Student: The target is an aldolase from Rhodospirillales, possibly just one domain: MSDLLHTVEAKGATSQMNFIAGQEAAFWVRARRNRLLADWFSDLTDENVQSYLRLLLDADFAKVESREAEQWILTKIRNDLMGFGIFLTPEQMRDQLRRCETQALLERAG

The starting nanobody, numbered sequentially along its chain, is: QVQLQESGGGLVQAGGSLRLSCAASGSSISDDVVGWYRQAPGKQREFVAISPGGSAYFAGSVKGRFTISRDNAKNTVYLQMNSLEPEDTAVYYCNVWGNRRDYWGQGTQVTVSA

Predicted complex (target, then binder):
Amino acid sequence: MSDLLHTVEAKGATSQMNFIAGQEAAFWVRARRNRLLADWFSDLTDENVQSYLRLLLDADFAKVESREAEQWILTKIRNDLMGFGIFLTPEQMRDQLRRCETQALLERAG
Amino acid sequence: QVQLQESGGGLVQAGGSLRLSCAASGSSISDDVVGWYRQAPGKQREFVAISPGGSAYFAGSVKGRFTISRDNAKNTVYLQMNSLEPEDTAVYYCNVWGNRRDYWGQGTQVTVSA
């Protein structure tokens, strides 16, 4: 049986409560996205996934601004891949982040 | 392959405390991200806590009341739950983000009576 955080949505008050709950869920989705990025990085480089994941999570958890944090992680991973001879355009890197984010959102719901 | 076994659930009065254990076997989880989740009847599974190592992040509804600790020698992670409320009633699951694979325990029931 599928479970919902809310079975009824009300405008205004629900938006404020969803923002608080959504902020907690958004944090989980962000952490899960980083796991999926680490899996993908390991697929390309054969590096240990747990080591890279802890590095990503520690750095990302330290960020206070979501826009700056996203640009930071895009730049970091793209630069790390260059060290393995793997070259992505900024758009290709952003596209991969979005795919991982989408998958994390699906895993949150299901 | 990792198998996870939760224990420590039960019936407790509001304001009470419980300590849940998540014992792993098969391989070490000392380097793995560990999480705790809960699911009440008729609700979606919700995030409780996630710990990439020595630090942890908690859902706002439990922050300040719950803590995570690890005993790597016993390959076990603990969730200390204090100041329990009836709204904390749920089946609690531990979860490990292992190498390319997630592992889940079977769950342990926590029931908090008013």

All structures and outcomes here are computed predictions, untested by experiment.

What happens with G53→L and A59→T in the binder's CDR2?

Tutor: Predicted binding is reduced. Leucine rests against the target's R54, which glycine only grazed, while position 59 stays at the fringe of the target's E24. The added contact doesn't explain the loss, and the starting sequence remains the working design.

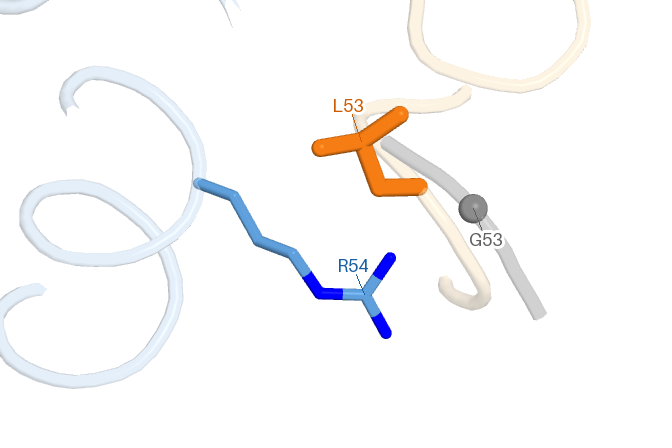
G53→L beside target R54, with the old side chain gray, the new one orange and target residues blue. Throughout, dashed lines are the polar contacts of just the one model drawn; some don't hold up in repeat predictions, and the text doesn't count them.

Student: What about G98→T and N99→K in CDR3?

Tutor: This variant is far less likely to bind, by the model, which cannot place it reliably. G98's backbone had hydrogen-bonded to the target's R35, and N99 lay against its V49. Larger side chains may crowd this stretch, but either change could be responsible.

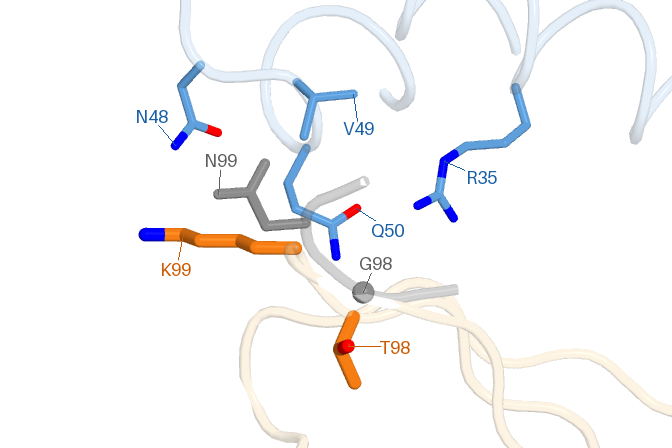
G98→T and N99→K with target R35, N48, V49 and Q50.

Student: And Y57→I with A59→K in CDR2?

Tutor: Predicted binding is essentially unchanged. Isoleucine keeps tyrosine's contact with the target's F27 and adds its F61, but the binder's I50 leaves F27, so the hydrophobic gain and loss may cancel. Lysine only brushes the target's E24. Neither change is kept.

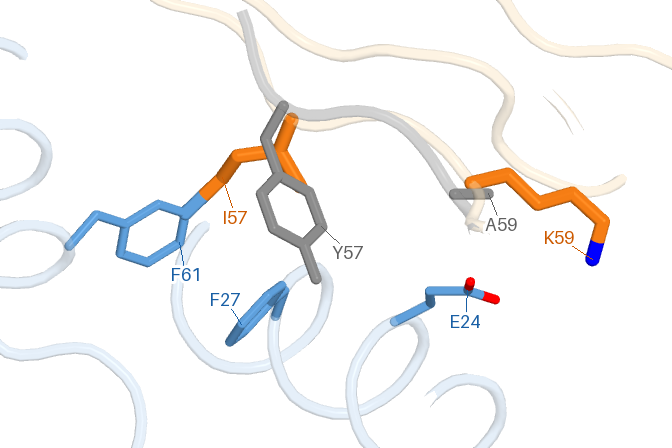
Y57→I and A59→K with target E24, F27 and F61.

Student: Suppose Y57→I comes with D31→L in CDR1.

Tutor: The predicted effect is about neutral, so the working design stays. The binder shifts, with isoleucine against the target's E24 and F27. D31 only skimmed the target's Q50 and R54, and leucine finds no lasting partner. Neither original side chain seems essential here.

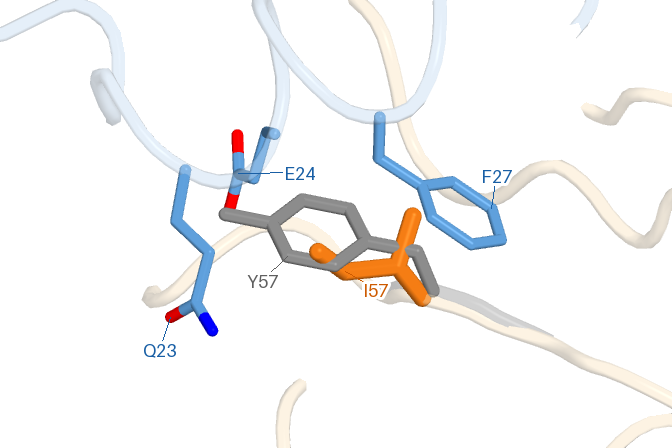
Y57→I near target Q23, E24 and F27, with the old binder overlaid on the new pose.

Student: How do G98→D and N99→Q fare?

Tutor: They are predicted to bind much worse, with no dependable binding arrangement. Aspartate might seem suited to the target's R35, but the original hydrogen bond uses the backbone, and glycine can adopt shapes that other residues resist. Glutamine's extra length beside the target's V49 could also matter.

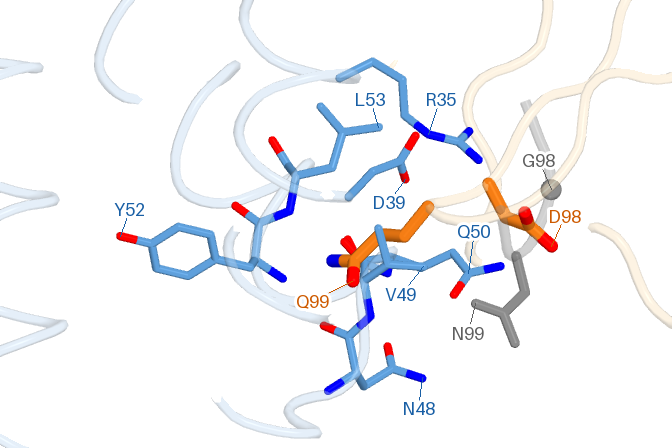
G98→D and N99→Q overlaid on the earlier pose, near target R35, D39, V49 and Q50.

Student: What of D32→Q in CDR1 and F58→Y in CDR2?

Tutor: Predicted binding is sharply reduced, and the binder's placement becomes uncertain. D32 had hydrogen-bonded to the target's Q50, whereas F58 had no regular partner. That points tentatively to D32, although F58 could support the nanobody's own structure.

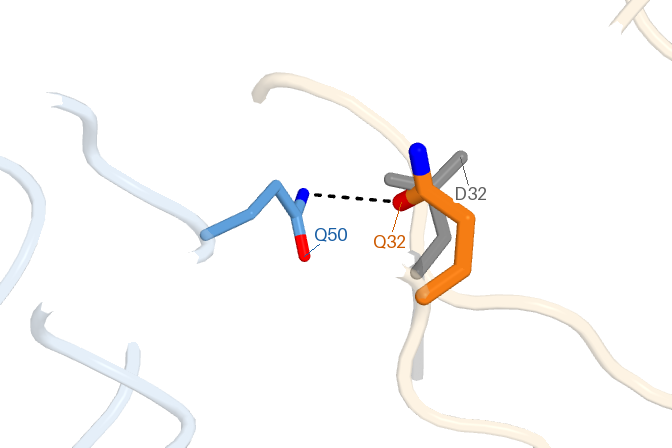
D32→Q beside target Q50.

Student: And N99→K with D102→N, both in CDR3?

Tutor: The predicted effect is strongly negative, again without a trustworthy complex. Asparagine lacks the charge behind D102's salt bridge to the target's R32, and lysine replaces the residue touching its V49. Both make the loop more positive near target arginines, which may be unfavorable.

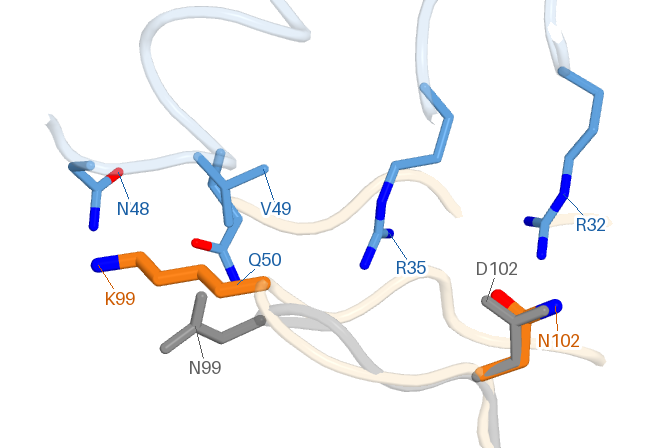
N99→K and D102→N overlaid on the earlier pose, near target R32, R35 and V49.

Student: What do R100→K and R101→K do in that loop?

Tutor: Predicted binding is improved. K100 retains the salt bridge to the target's D43, though it gives up arginine's contacts with D39 and S42. K101's backbone hydrogen-bonds to the target's R35, which R101 hardly reached. New salt bridges also join binder D31 to target R54, and binder D102 to target R35. The slimmer lysines may let the loop settle while preserving its charge. Both enter the working design.

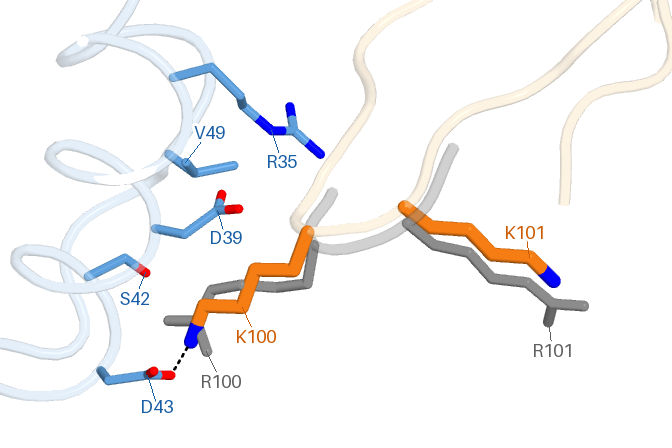
R100→K and R101→K with target R35, D39, S42, D43 and V49.

Student: From there, what about P52→W in CDR2 and W97→L in CDR3?

Tutor: The variant is predicted to bind far worse. W52 keeps proline's contacts with the target's L57 and F61, adding R54 and a hydrogen bond to D58. L97 still meets the target's A31, R32 and R35, but loses the backbone bond to R35. The binder shifts, and framework residues Y37, F47 and G60 lose their holds on the target's W28 and E24. Local gains may come at the cost of the wider fit.

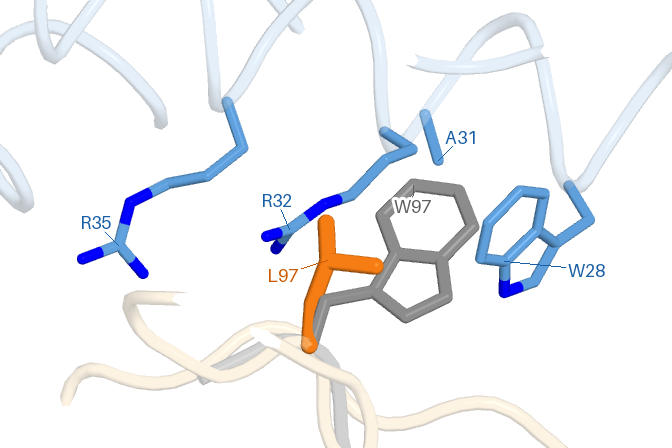
W97→L near target W28, A31, R32 and R35, with the old binder overlaid on the new pose.

Student: How about Y57→L with G98→P?

Tutor: By the model, binding is much less likely, and no convincing complex forms. Y57 had touched the target's F27 and F61, but isoleucine was tolerated there earlier. I suspect proline more, since it restricts the backbone where G98 bonded to the target's R35.

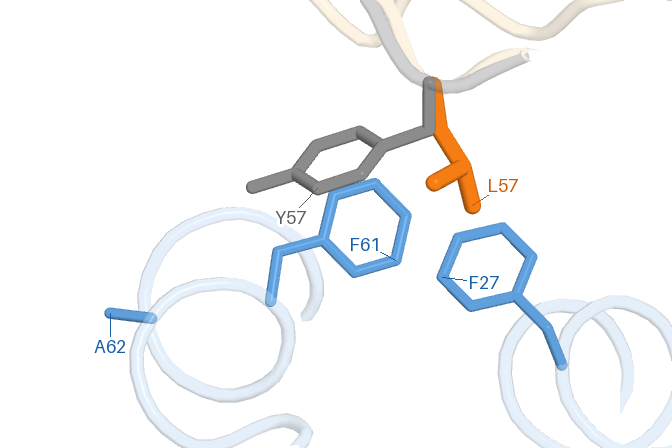
Y57→L overlaid on the earlier pose, with target F27, F61 and A62.

Student: And S55→N with A59→K in CDR2?

Tutor: The predicted effect is negative. Lysine now leans on the target's E24, but asparagine loses serine's faint contact with its D58. Elsewhere, binder V33 leaves target L57, and W97's backbone bond to target R35 disappears. Those indirect losses may outweigh the gain.

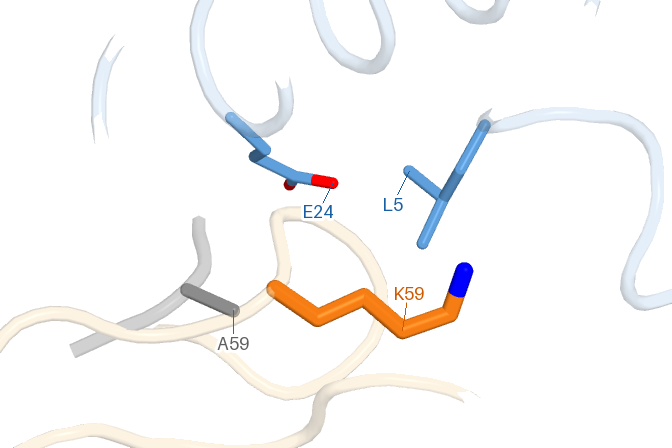
A59→K with target L5 and E24.

Student: What comes of V33→L in CDR1 and P52→K?

Tutor: Predicted binding is reduced. Leucine trades the target's L53 for F61 while keeping L57. Lysine gives up proline's contact with target F61, reaches R54 and forms a salt bridge with D58. The target's R54 switches from binder D31 to D32, and W97 loses its backbone bond to target R35. New charge pairs apparently don't compensate for the rearrangement.

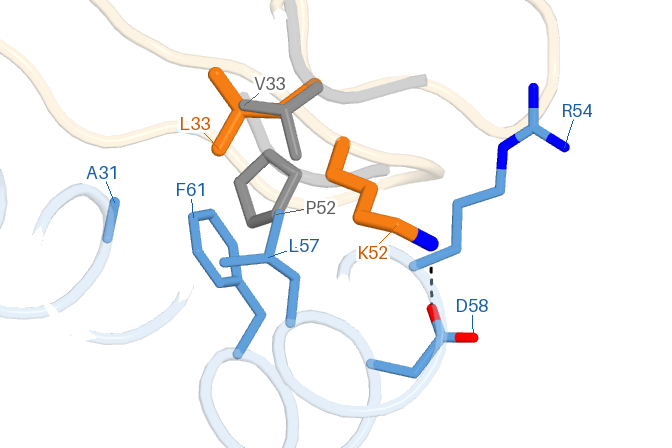
V33→L and P52→K near target R54, L57, D58 and F61, with the old binder overlaid on the new pose.

Student: What about D31→S with I50→L in CDR2?

Tutor: Predicted binding is about the same, and neither is adopted. Position 50 moves from the target's F61 to its F27, exchanging aromatic neighbors, and binder V33 leaves target L57. Serine forfeits D31's salt bridge to target R54, suggesting that this bridge is dispensable.

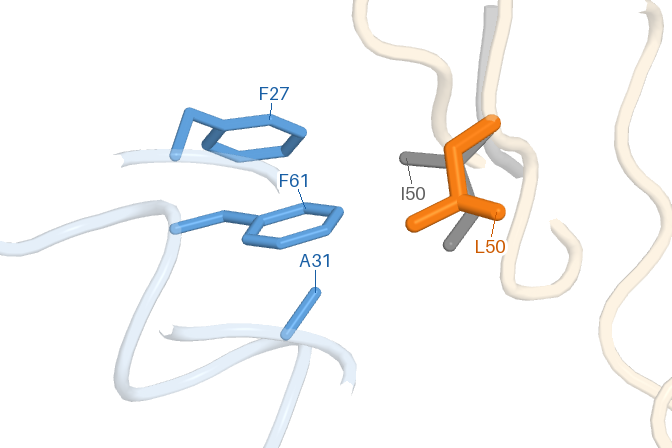
I50→L with target F27, A31 and F61.

Student: And D31→N with N99→F?

Tutor: That pair is far less likely to bind, by the model, and its position on the target is unresolved. Losing the bridge to target R54 was just tolerated, so the likelier cause is a bulky ring replacing the small, polar N99 beside target V49.

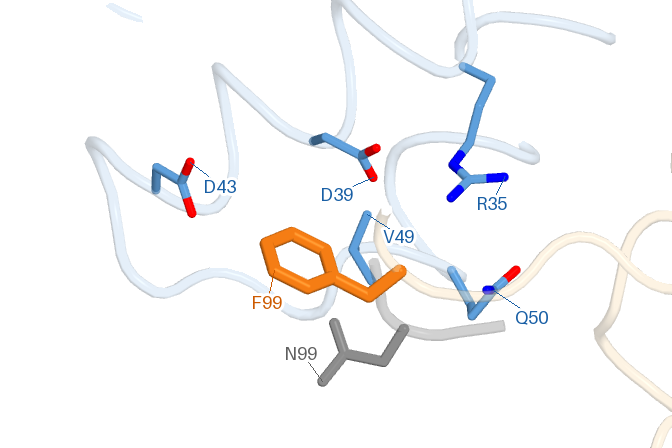
N99→F with target R35, D39, D43, V49 and Q50.

Student: How does D31→L with W97→E turn out?

Tutor: Predicted binding drops steeply, with no reliable fit. W97 had covered the target's A31, R32 and R35. Glutamate could complement the arginines' charge, but cannot supply tryptophan's broad, flat surface. As D31→L was tolerated earlier, W97→E is the stronger suspect.

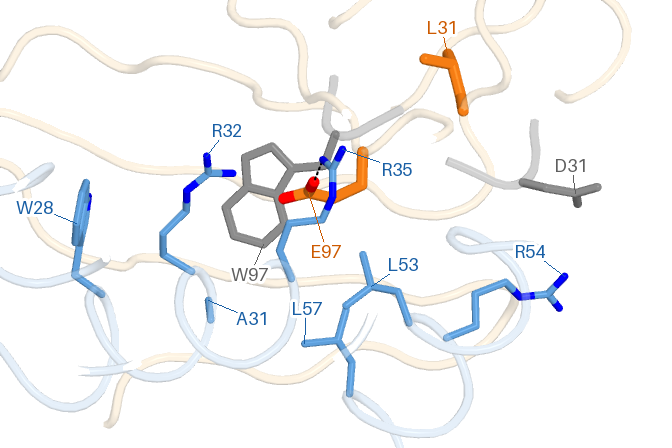
W97→E and D31→L near target W28, A31, R32, R35 and R54.

Student: What about D31→E and N99→Y?

Tutor: The predicted effect is strongly negative. Tyrosine keeps the target's V49, adds D39 and hydrogen-bonds to D43, while glutamate fails to keep the bridge to target R54. Hydrogen bonds from binder D32 to target Q50 and from W97 to target R35 also vanish. The ring may be accommodated only by disturbing its neighbors.

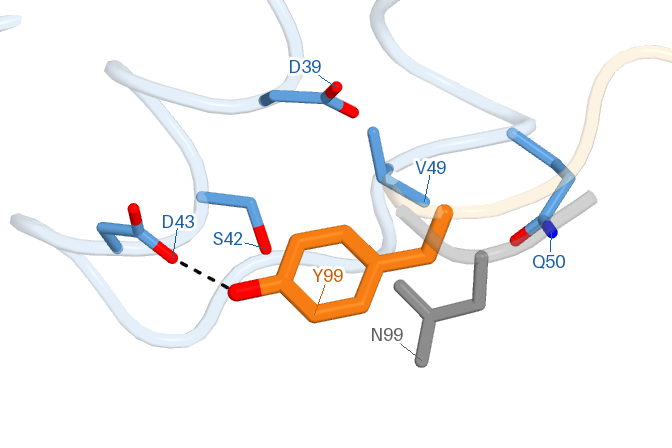
N99→Y with target D39, S42, D43, V49 and Q50.

Student: And V33→T with A59→P?

Tutor: This variant is predicted to bind better. Valine touched the target's L53 and L57; the similarly sized but polar threonine instead makes a backbone hydrogen bond with its Q50. Proline lies against the target's F27, where alanine only skirted E24. Framework residues Q44 and R45 gain contacts with the target's R108 and W28, respectively. Binder D31's salt bridge, Y37's hydrogen bond to target W28 and Y57's contact with target F27 are lost. Broader framework contact may explain the gain, though neither change can take sole credit. Both join the working design.

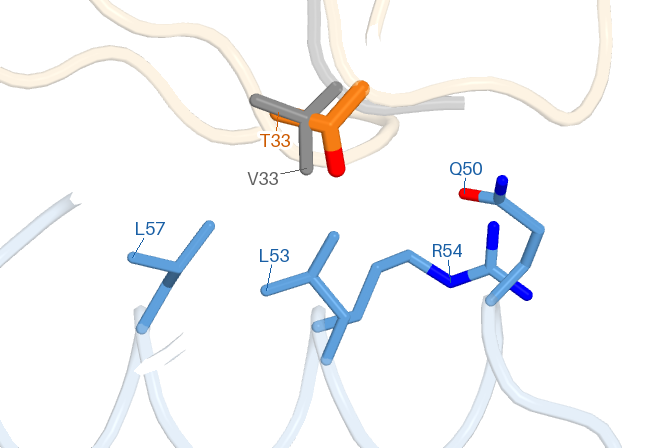
V33→T with target Q50, L53, R54 and L57.

Student: On that design, what do D32→Y and F58→N do?

Tutor: Predicted binding is greatly reduced, leaving no credible placement. Tyrosine puts a large ring where D32 hydrogen-bonded to the target's Q50, and asparagine replaces a ring that only grazed target F27. As before, these two positions change together, so their roles cannot be separated.

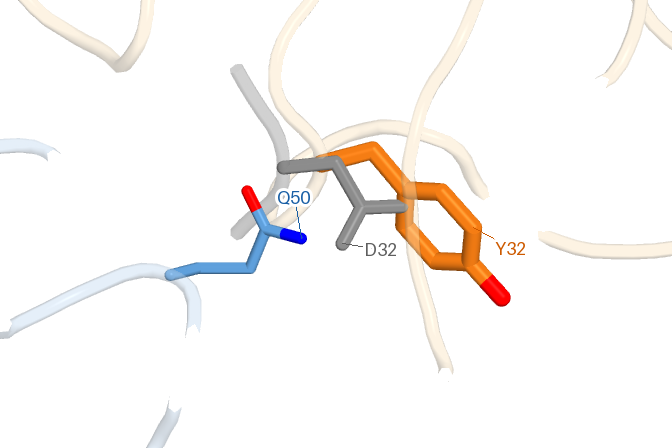
D32→Y beside target Q50.

Student: What about D31→Y with T33→V?

Tutor: It is predicted to bind much worse. Valine regains the target's L53 and L57 but loses the backbone bond to Q50, while tyrosine merely brushes target R54. Binder Y37 and Y57 recover earlier contacts, yet Q44 and R45 lose contacts with the target's R108, E107 and W28. This fits a role for T33 in seating the framework, although tyrosine may contribute to the loss.

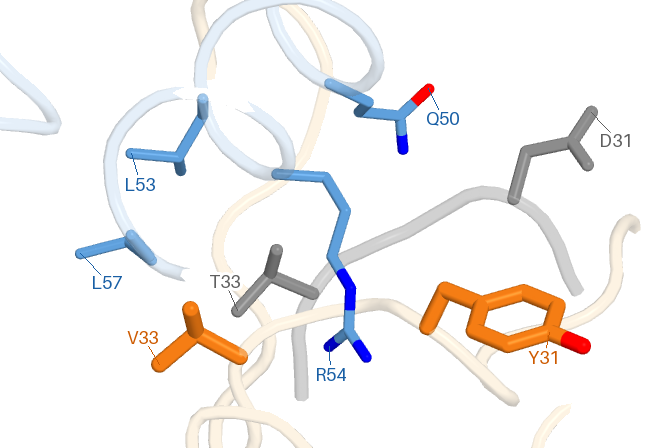
T33→V and D31→Y with target Q50, L53, R54 and L57.

Student: Which design comes out best overall?

Tutor: The one carrying V33→T, A59→P, R100→K and R101→K. It has a confidently modelled interface and is predicted to bind far better than the start: QVQLQESGGGLVQAGGSLRLSCAASGSSISDDTVGWYRQAPGKQREFVAISPGGSAYFPGSVKGRFTISRDNAKNTVYLQMNSLEPEDTAVYYCNVWGNKKDYWGQGTQVTVSA

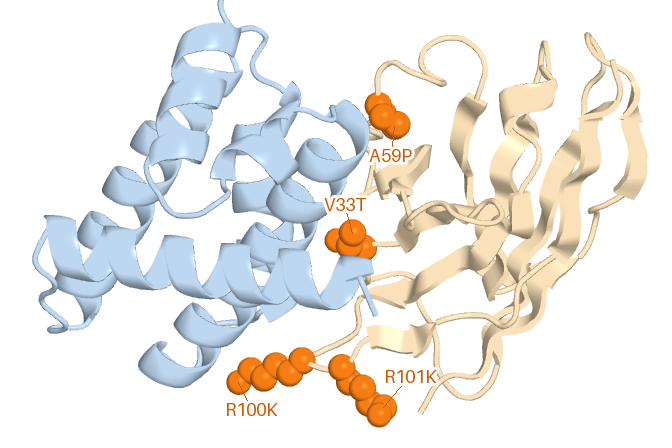
The final complex, with the target pale blue, the binder pale orange and changed side chains as orange spheres.

Student: So what does this target want from a binder?

Tutor: The predictions favor aromatic and nonpolar cover across its helices. Binder W97 spans target A31, R32, R35, L53 and L57. Binder F47, I50 and P59 meet target F27, while Y37, F47 and W104 surround target W28. A compact P52 suits target L57, and position 57 tolerates tyrosine or isoleucine.

Around that core, they favor well-placed polar groups: lysine at 100 for target D43, aspartate at 102 for target R32 and R35, and D32 and T33 for target Q50. The backbones of G98 and K101 hold target R35, and framework Q44 and R45 reach target R108.

They argue against enlarging G98 or N99, replacing W97, putting long or bulky side chains at 52, or altering D32 and F58 together, though all of this rests on paired changes. Above all, an added contact is no guarantee of better predicted binding, especially when it displaces the hydrogen bonds and framework contacts around it.